# Reading a minibinder's interface with 3-dehydroquinate dehydratase

A lysine sits on one of the strands of this site on 3-dehydroquinate dehydratase, a positive charge on a surface that also offers acidic, aliphatic and aromatic side chains. What should an 81-residue minibinder bring to such a surface? Every structure and outcome here is a computer model's view of the interface, and none is a laboratory measurement.

Target sequence: MIDIEFNRDKKTVADLIKLAHHQHIPVILSNHDFQATPDQQTLISRFQQMAARNADIAKIAVMPQNSQDVLTLLTATTIANQKLTIPLISMSMGELGKISRITGPQFGSTLSFATVGRASAPGQLSVEDVRKSFKILN

Starting binder: LRLTTPSASGRRVTLDQEPYLDLTEDEAIDLALASGRFQVNVGVAGDTTVVELVPIDPDTDEPDYDAVRLVLPLEDGRFVR

Here is the predicted structure of the unmutated complex.
């Protein structure tokens, strides 16, 4: 499958989705905010727009500035999961958002990601630690 | 290729059976890292492992999330094409 940034040129994104689906390739639409966490309604609306644009999976990653921002991401994921039929991927980044990477299934996030080949950065988990955490929580 | 997941509708997205490389998770990750062209992210969904390849911008040496990213499911520790 392929992952396409949601905020790219809309016609380019639409053309890529059509091409991928014509070739039977599933599409993740994703949005990354490396600076901040948008409000709850903005996050829910982005998930809804990704689904409305025929994404097979909707993905949002955001940077928390405080603990409330982590709750905002998790709350938006929970609400969007109740409204949408496609799988969701969400994460609150950084060390502060680490809990969102391991509690994903409890809030409607299907996947958790870890970066490989770099030293453990703040807020990242090893693949093994993610697997262990999923077993404990599910 | 499709990811298998339970949904609220009860519909499952099933991974298609495709020819794939007979590589372990570690071998596939090492190959992508050795290329120097990708940041490798590994995703976990229950028992399913997914590898995300993010192109590295040669000018900034940073992962380019504006580029199209490849997401490759691993089935029993093997890539599925």
């Amino acid at each position: 499958m392929i992952d396409i940034e949601f905020n790219r040129d809309k016609k380019t994104v639409a053309d890529l989705i059509k091409l991928a689906h014509h070739q039977h390739i599933p599409v993740i639409l994703s949005n990354h905010d490396f600076q901040a966490t948008p409000d709850q309604q903005t996050l829910i609306s982005r998930f809804q727009q990704m689904a409305a644009r025929n994404a097979d999976i909707a993905k949002i990653a955001v940077m928390p500035q405080n603990s409330q921002d982590v709750l905002t991401l998790l709350t938006a994921t929970t609400i969007a999961n109740q409204k949408l039929t496609i799988p969701l991927i969400s994460m609150s980044m950084g060390e502060l958002g680490k809990i969102s990477r391991i509690t994903g299934p409890q809030f409607g996030s299907t996947l958790s990601f870890a970066t490989v080949g770099r030293a453990s950065a703040p807020g990242q988990l090893s693949v093994e630690d993610v697997r262990k955490s999923f077993k404990i929580l599910n | 290729l499709r990811l298998t997941t339970p949904s609220a509708s009860g519909r499952r997205v099933t991974l298609d059976q495709e020819p794939y490389l007979d590589l372990t998770e570690d071998e596939a990750i090492d190959l992508a890292l050795a290329s120097g062209r990708f940041q490798v992210n590994v995703g976990v969904a229950g028992d399913t492992t997914v590898v995300e390849l993010v192109p590295i911008d040669p000018d900034t040496d940073e992962p380019d999330y504006d580029a199209v990213r490849l997401v490759l499911p691993l089935e029993d520790g093997r890539f599925v094409r």

All mutations are in the binder. Each mutant is built on, and compared with, the best design so far, which we call the working design.

## Gln39 to His and Val68 to Asn

Does Gln39 to His with Val68 to Asn enhance predicted affinity? No, it is comparable. The first mutation swaps polar side chains on strand 3, and the second makes a hydrophobic loop position polar. Neither the start nor this mutant can be placed reliably on the target, so we have no contacts to interpret.

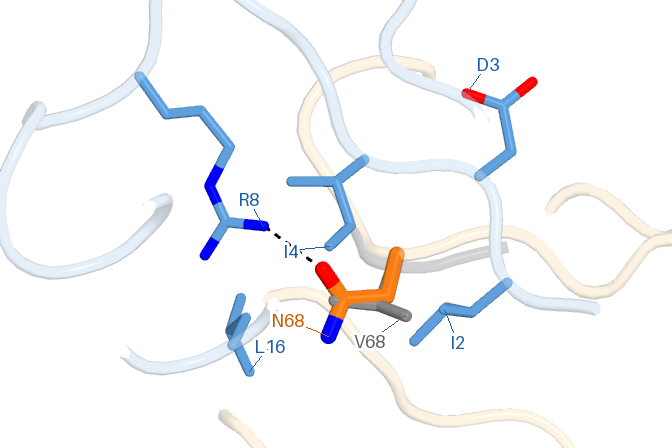
Val68 to Asn, with the old side chain gray, the new one orange, and target residues including Ile2, Asp3 and Arg8 blue. Throughout, dashed lines are the polar contacts of just the one model drawn; some don't hold up in repeat predictions, and the text doesn't count them.

## Leu3 to Phe and Gly46 to Leu

How is the favourability of binding affected by Leu3 to Phe and Gly46 to Leu? It is predicted to be about the same. Strand 1 and a loop both gain hydrophobic bulk, but the binder's placement stays uncertain.

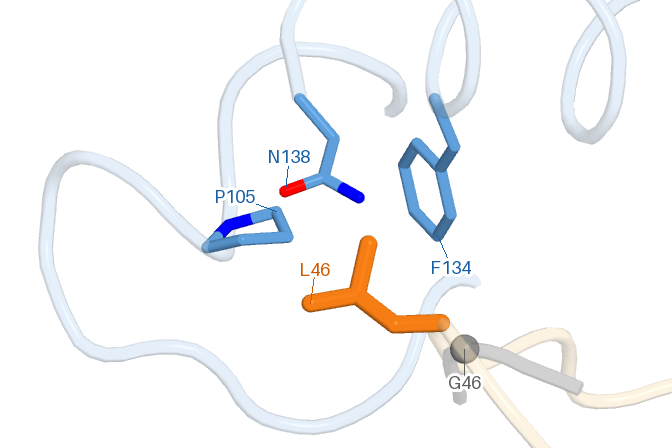
Gly46 to Leu, with target residues Pro105, Phe134 and Asn138.

## Leu1 to Phe and Leu33 to Phe

How does the mutant with Leu1 to Phe and Leu33 to Phe compare with the working design? It matches it closely in predicted affinity. Aromatic rings replace branched side chains at the chain's start and on helix 1, and no clear binding mode emerges.

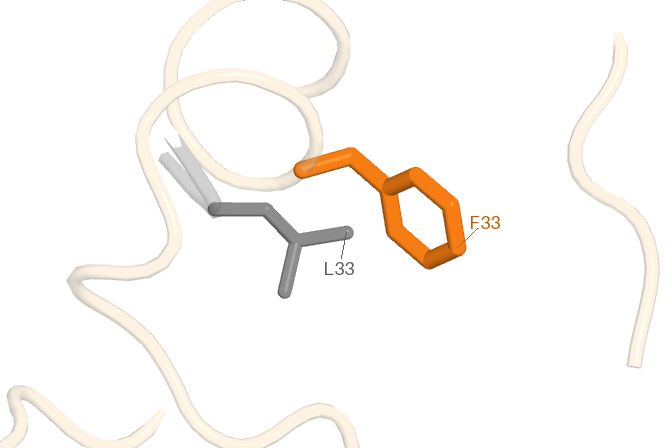
Leu33 to Phe, with the old binder laid onto the new pose and no target residue near enough to draw.

## Val40 to Ile and Asp61 to Ile

Do Val40 to Ile and Asp61 to Ile strengthen predicted binding? No, it stays comparable. Strand 3 gains one carbon and strand 5 trades a charge for a hydrophobic group, leaving the docking unresolved.

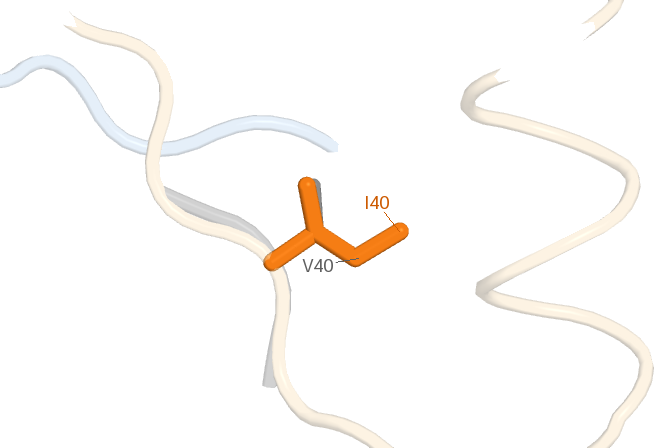
Val40 to Ile, with no target residue close enough to show.

## Leu1 to Asn and Leu33 to Gln

What happens to binding with Leu1 to Asn and Leu33 to Gln? Its computed favourability is essentially unaffected. Polar amides fare much as aromatic rings do at these positions, though without a dependable pose that tells us little about either site.

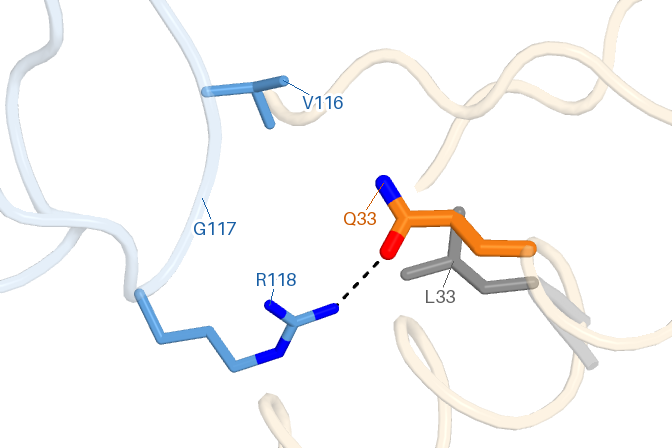
Leu33 to Gln, with target residues Val116, Gly117 and Arg118.

## Leu3 to Val and Val42 to Leu

Where do Leu3 to Val and Val42 to Leu leave predicted affinity? Level with the working design. One hydrophobic side chain shrinks on strand 1 while another grows on strand 3, and the binder still has no settled position.

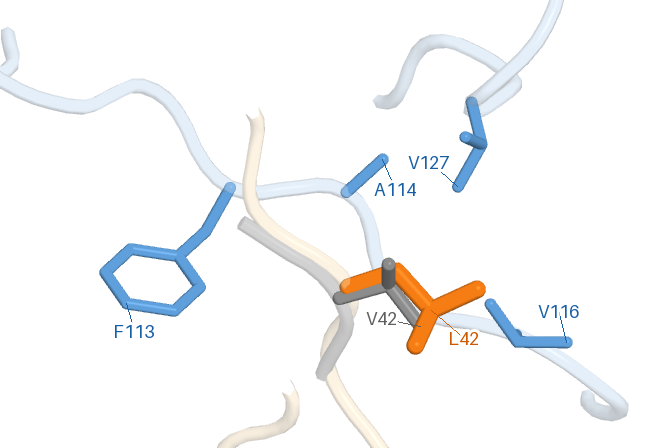
Val42 to Leu, with target residues Phe113, Ala114, Val116 and Val127.

## Val50 to Ala and Val71 to Thr

Is predicted affinity enhanced by Val50 to Ala and Val71 to Thr? No, it is diminished. Alanine removes bulk from strand 4, and threonine puts a hydroxyl in place of a methyl on strand 6. Lost hydrophobic surface is a plausible cause, but there are no trustworthy contacts to confirm it.

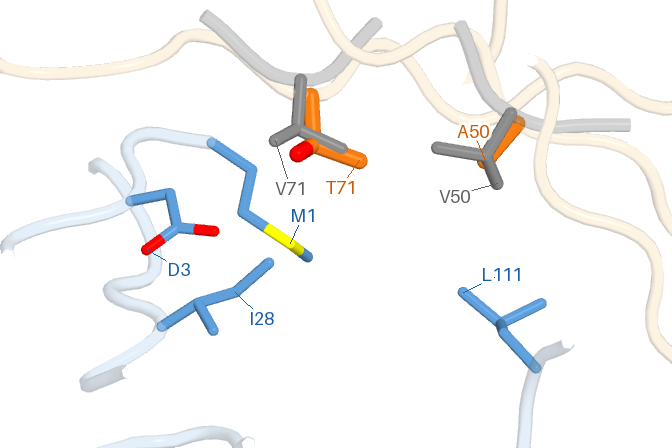
Val71 to Thr and Val50 to Ala, with target residues Met1, Asp3, Ile28 and Leu111.

## Thr49 to Tyr and Val71 to Trp

How does binding respond to Thr49 to Tyr and Val71 to Trp? Its modelled favourability hardly moves. Strands 4 and 6 appear to tolerate this pair of large aromatics, although the pose remains in doubt.

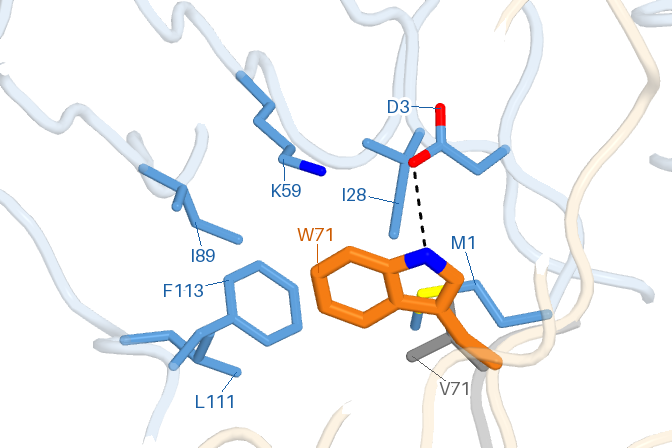
Val71 to Trp, with target residues including Met1, Ile28, Lys59 and Phe113.

## Leu1 to Ile and Ala45 to Leu

How does a mutant carrying Leu1 to Ile and Ala45 to Leu measure up? Its expected affinity is close to the working design's. Both loop positions stay hydrophobic, one reshaped and one enlarged, and no convincing complex results.

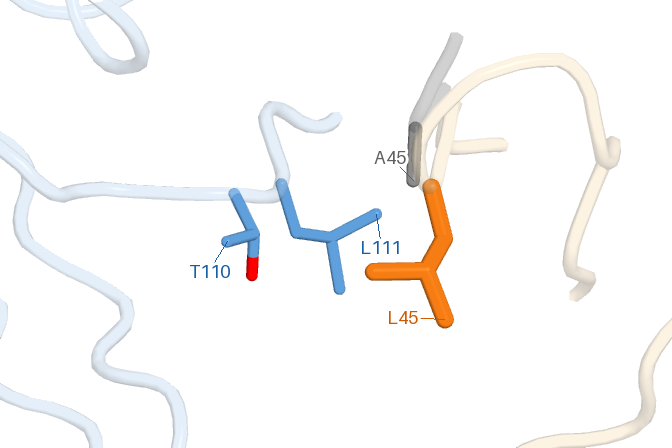
Ala45 to Leu, with target residues Thr110 and Leu111.

## Tyr65 to Asp and Val71 to Ala

Do Tyr65 to Asp and Val71 to Ala raise predicted affinity? No, they lower it. A loop aromatic becomes a small acid, and strand 6 loses bulk, again without a reliable pose. Both mutants that reduce hydrophobic surface at position 71 do worse, while the tryptophan mutant holds level. That suggests a preference, though each carries a second mutation.

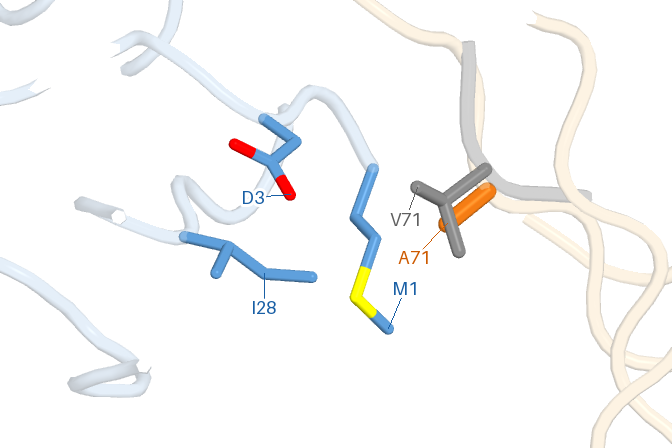
Val71 to Ala, with target residues Met1, Asp3 and Ile28.

## Ser7 to Asp and Ser35 to Thr

How is the favourability of binding affected by Ser7 to Asp and Ser35 to Thr? It is predicted to go up greatly, and this mutant replaces the start as the working design.

The binder now has a defined position, yet neither Asp7 on strand 1 nor Thr35 on helix 1 touches the target consistently. The added charge or the extra methyl may favour a binder conformation that fits the site. The contacts do not explain the gain, and we cannot credit either mutation alone.

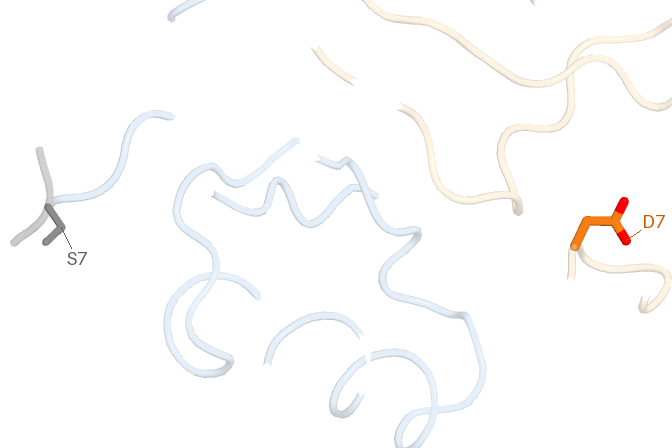
Ser7 to Asp, with the old binder laid onto the new pose and no target residue within drawing range.

## Leu1 to Phe and Gly46 to Leu

How does Leu1 to Phe with Gly46 to Leu compare with the new working design? It falls short in predicted affinity.

The binder's Leu1 rests against target Ile25, and phenylalanine reaches target Ile2 as well. In its loop, Gly46 only grazes target Phe134, whereas leucine leans on target Asn138. Meanwhile the binder's neighbouring Ala45 loses its packing against target Leu111. The new contacts may come at the price of a poorer fit nearby, and the pair is not kept.

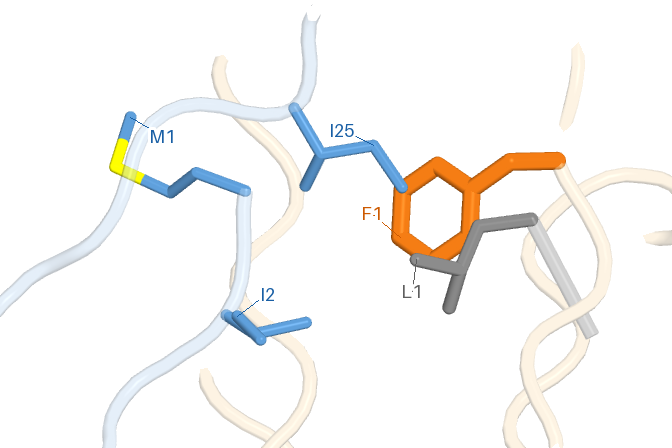
Leu1 to Phe, with target residues Met1, Ile2 and Ile25.

## Gly46 to Leu and Glu62 to Arg

Does Gly46 to Leu with Glu62 to Arg enhance predicted affinity? Yes, it does, and both mutations join the working design.

Where glycine merely brushes target Phe134, Leu46 now nestles against the target's Pro105, Phe134 and Asn138. Proline and phenylalanine rings offer nonpolar surfaces well suited to a leucine. Arg62 reverses a charge on strand 5 but makes no lasting target contact. The fuller packing is an attractive explanation, but Leu46 has also appeared in a level mutant and a worse one. Its value seems to depend on context, and Arg62 may help indirectly.

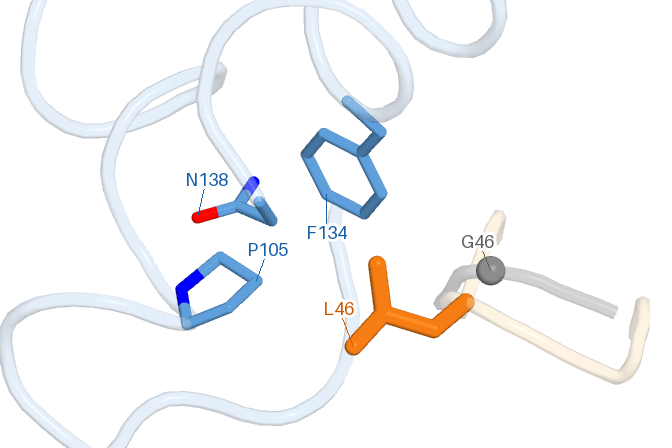
Gly46 to Leu, with target residues Pro105, Phe134 and Asn138.

## Glu52 to Met and Leu74 to Phe

What do Glu52 to Met and Leu74 to Phe do to binding? Its computed favourability goes down.

Glu52, on strand 4, forms a salt bridge with the site's lysine, target Lys59, and lies against target Phe113, though it also sits near the like charge of target Asp3. Methionine packs against Asp3 and Phe113 but cannot pair with the lysine. The binder's Arg69 also loses a hydrogen bond to target Ser30 and gains a salt bridge to target Glu5. Like-charge encounters disappear between Arg69 and Lys59 and between binder Asp66 and Glu5.

Position 74, on strand 6, has no persistent target contact either way. We can tentatively infer that the lost polar pairings outweigh the relief from repulsion.

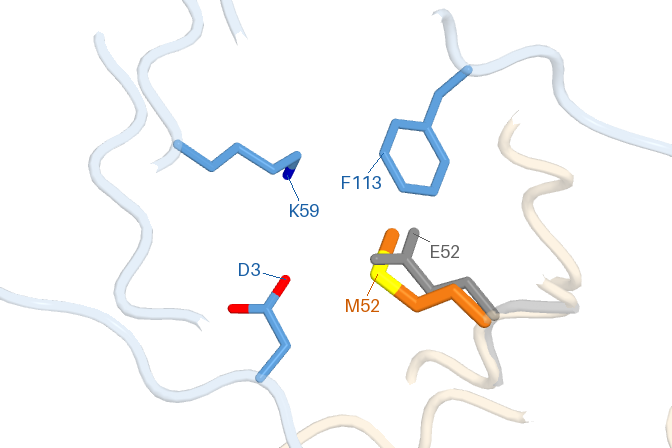
Glu52 to Met, with target residues Asp3, Lys59 and Phe113.

## Leu1 to Phe and Pro73 to Arg

How does the mutant with Leu1 to Phe and Pro73 to Arg fare against the working design? It falls far short in predicted affinity.

Leucine and phenylalanine both meet target Ile2 and Ile25. On strand 6, however, Pro73 sits against target Met1, and arginine finds no regular partner. Farther off, binder Leu3 leaves target Leu16, binder Ile29 leaves target Val116, and binder Pro6 loses its backbone hydrogen bond to target Arg8. Exchanging a compact, rigid ring for a long charged chain may unsettle the wider interface, though Phe1 could share the blame.

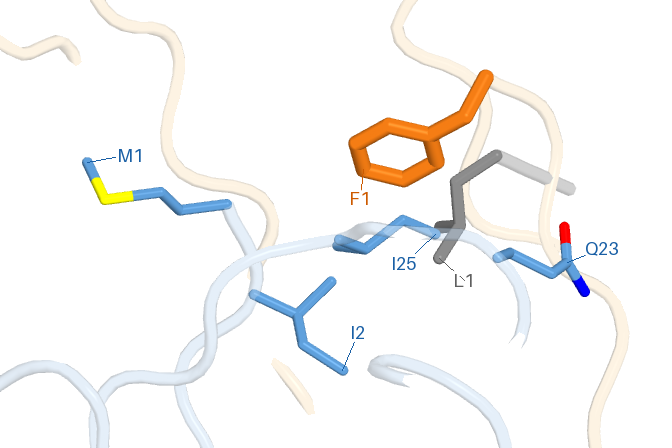
Leu1 to Phe, with target residues Met1, Ile2, Gln23 and Ile25.

## Leu1 to Phe and Asp66 to Leu

Is predicted binding tighter with Leu1 to Phe and Asp66 to Leu? No, it is greatly diminished.

In the working design, Leu1 lies against target Ile2 and Ile25, while the loop residue Asp66 has a backbone hydrogen bond with target Arg8 and sits near the acidic target Glu5. Removing that like charge might seem helpful, yet this mutant can no longer be placed with confidence. Aspartate may support the loop's shape, although its effect cannot be separated from that of Phe1.

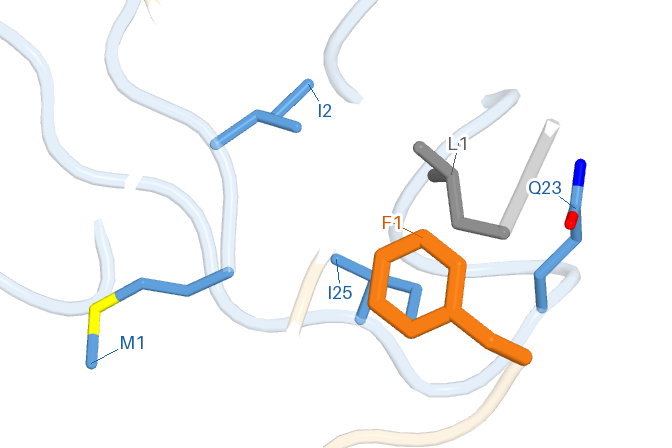
Leu1 to Phe, with the mutant laid onto the earlier design's pose beside target residues Met1, Ile2, Gln23 and Ile25.

## Asp66 to Ser and Ala67 to Pro

How is binding affected by Asp66 to Ser and Ala67 to Pro? Its predicted favourability drops sharply.

Ser66 only skims target Glu5 and Arg8, and the backbone hydrogen bond is gone. Pro67, like alanine, makes glancing contact with target Asp3 and Arg8. Binder Leu3 and Ile29 again part from target Leu16 and Val116. Both replacements of Asp66 accompany large losses, which fits the idea that this loop's geometry matters, although proline's restricted backbone could itself distort it.

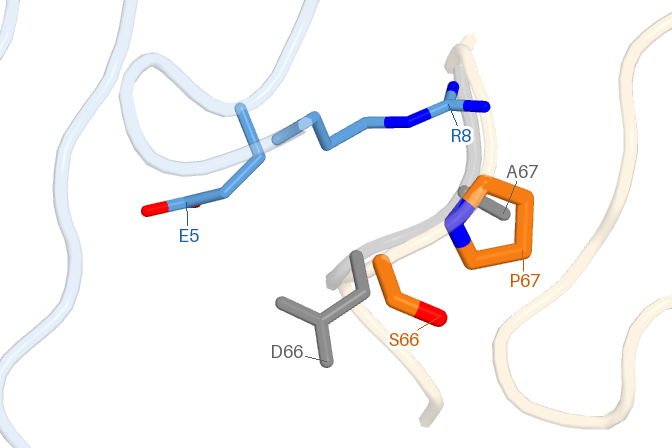
Asp66 to Ser and Ala67 to Pro, with target residues Glu5 and Arg8.

## Glu52 to Asp and Ala67 to Gly

How does Glu52 to Asp with Ala67 to Gly compare with the working design? Its modelled affinity is far lower.

Aspartate keeps the charge but is one carbon shorter. It still touches target Phe113 and still lies near target Asp3, but the salt bridge to target Lys59 is lost, so it apparently bears the repulsion without the reward. Gly67 keeps the faint contacts with target Asp3 and Arg8, though it may loosen the loop, and binder Leu3 comes away from target Leu16. Both mutants at position 52 lose the lysine and do worse, suggesting that reach matters along with charge.

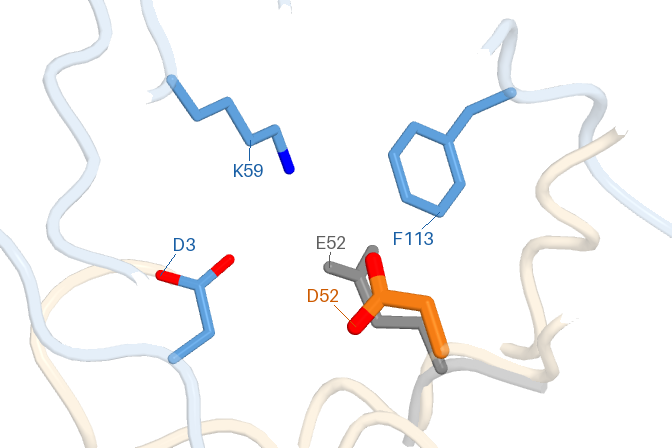
Glu52 to Asp, with target residues Asp3, Lys59 and Phe113.

## The resulting design

The best design overall carries Ser7 to Asp, Ser35 to Thr, Gly46 to Leu and Glu62 to Arg. It is predicted to bind far better than the start, through a confidently modelled interface.

Final binder: LRLTTPDASGRRVTLDQEPYLDLTEDEAIDLALATGRFQVNVGVALDTTVVELVPIDPDTDRPDYDAVRLVLPLEDGRFVR

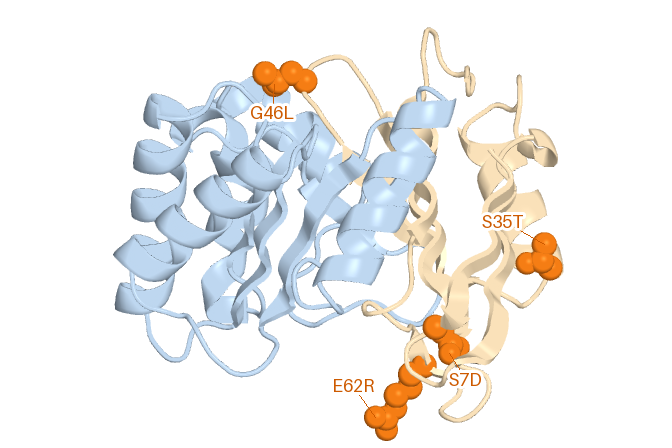
The whole final complex, with the target pale blue, the binder pale orange and the side chains that differ from the start as orange spheres.

## What does this target want from a binder?

The predictions favour strands that pair with the target's backbone in two places. Binder Val40, Val42 and Val44 hydrogen-bond to target Val116, Ala114 and Ser112, while binder Arg69 and Val71 pair with target Asp3 and Met1.

Around that frame they favour hydrophobic side chains. Binder Val44 and Leu46 cover the patch around target Phe134, binder Val50 meets target Leu111 and Phe113, and binder Val71 and Pro73 rest on target Met1. Leucines at binder positions 1 and 3 reach target Ile2, Ile25, Leu16 and Leu19.

Among polar contacts, they favour a glutamate at binder position 52, long enough to reach target Lys59, and an Asp66 loop that keeps its bond to target Arg8. Binder Glu25 and Thr49 engage target Arg131. Binder Asp7 and Thr35 are worth keeping together, even though their benefit is unexplained.

The predictions discourage shortening or neutralising the binder's Glu52, remodelling positions 66 and 67, putting arginine in place of Pro73, and stripping hydrophobic surface from positions 50 and 71. Phenylalanine at position 1 appears in no improved mutant. Because every mutant carries two mutations, each of these single-position preferences remains an inference.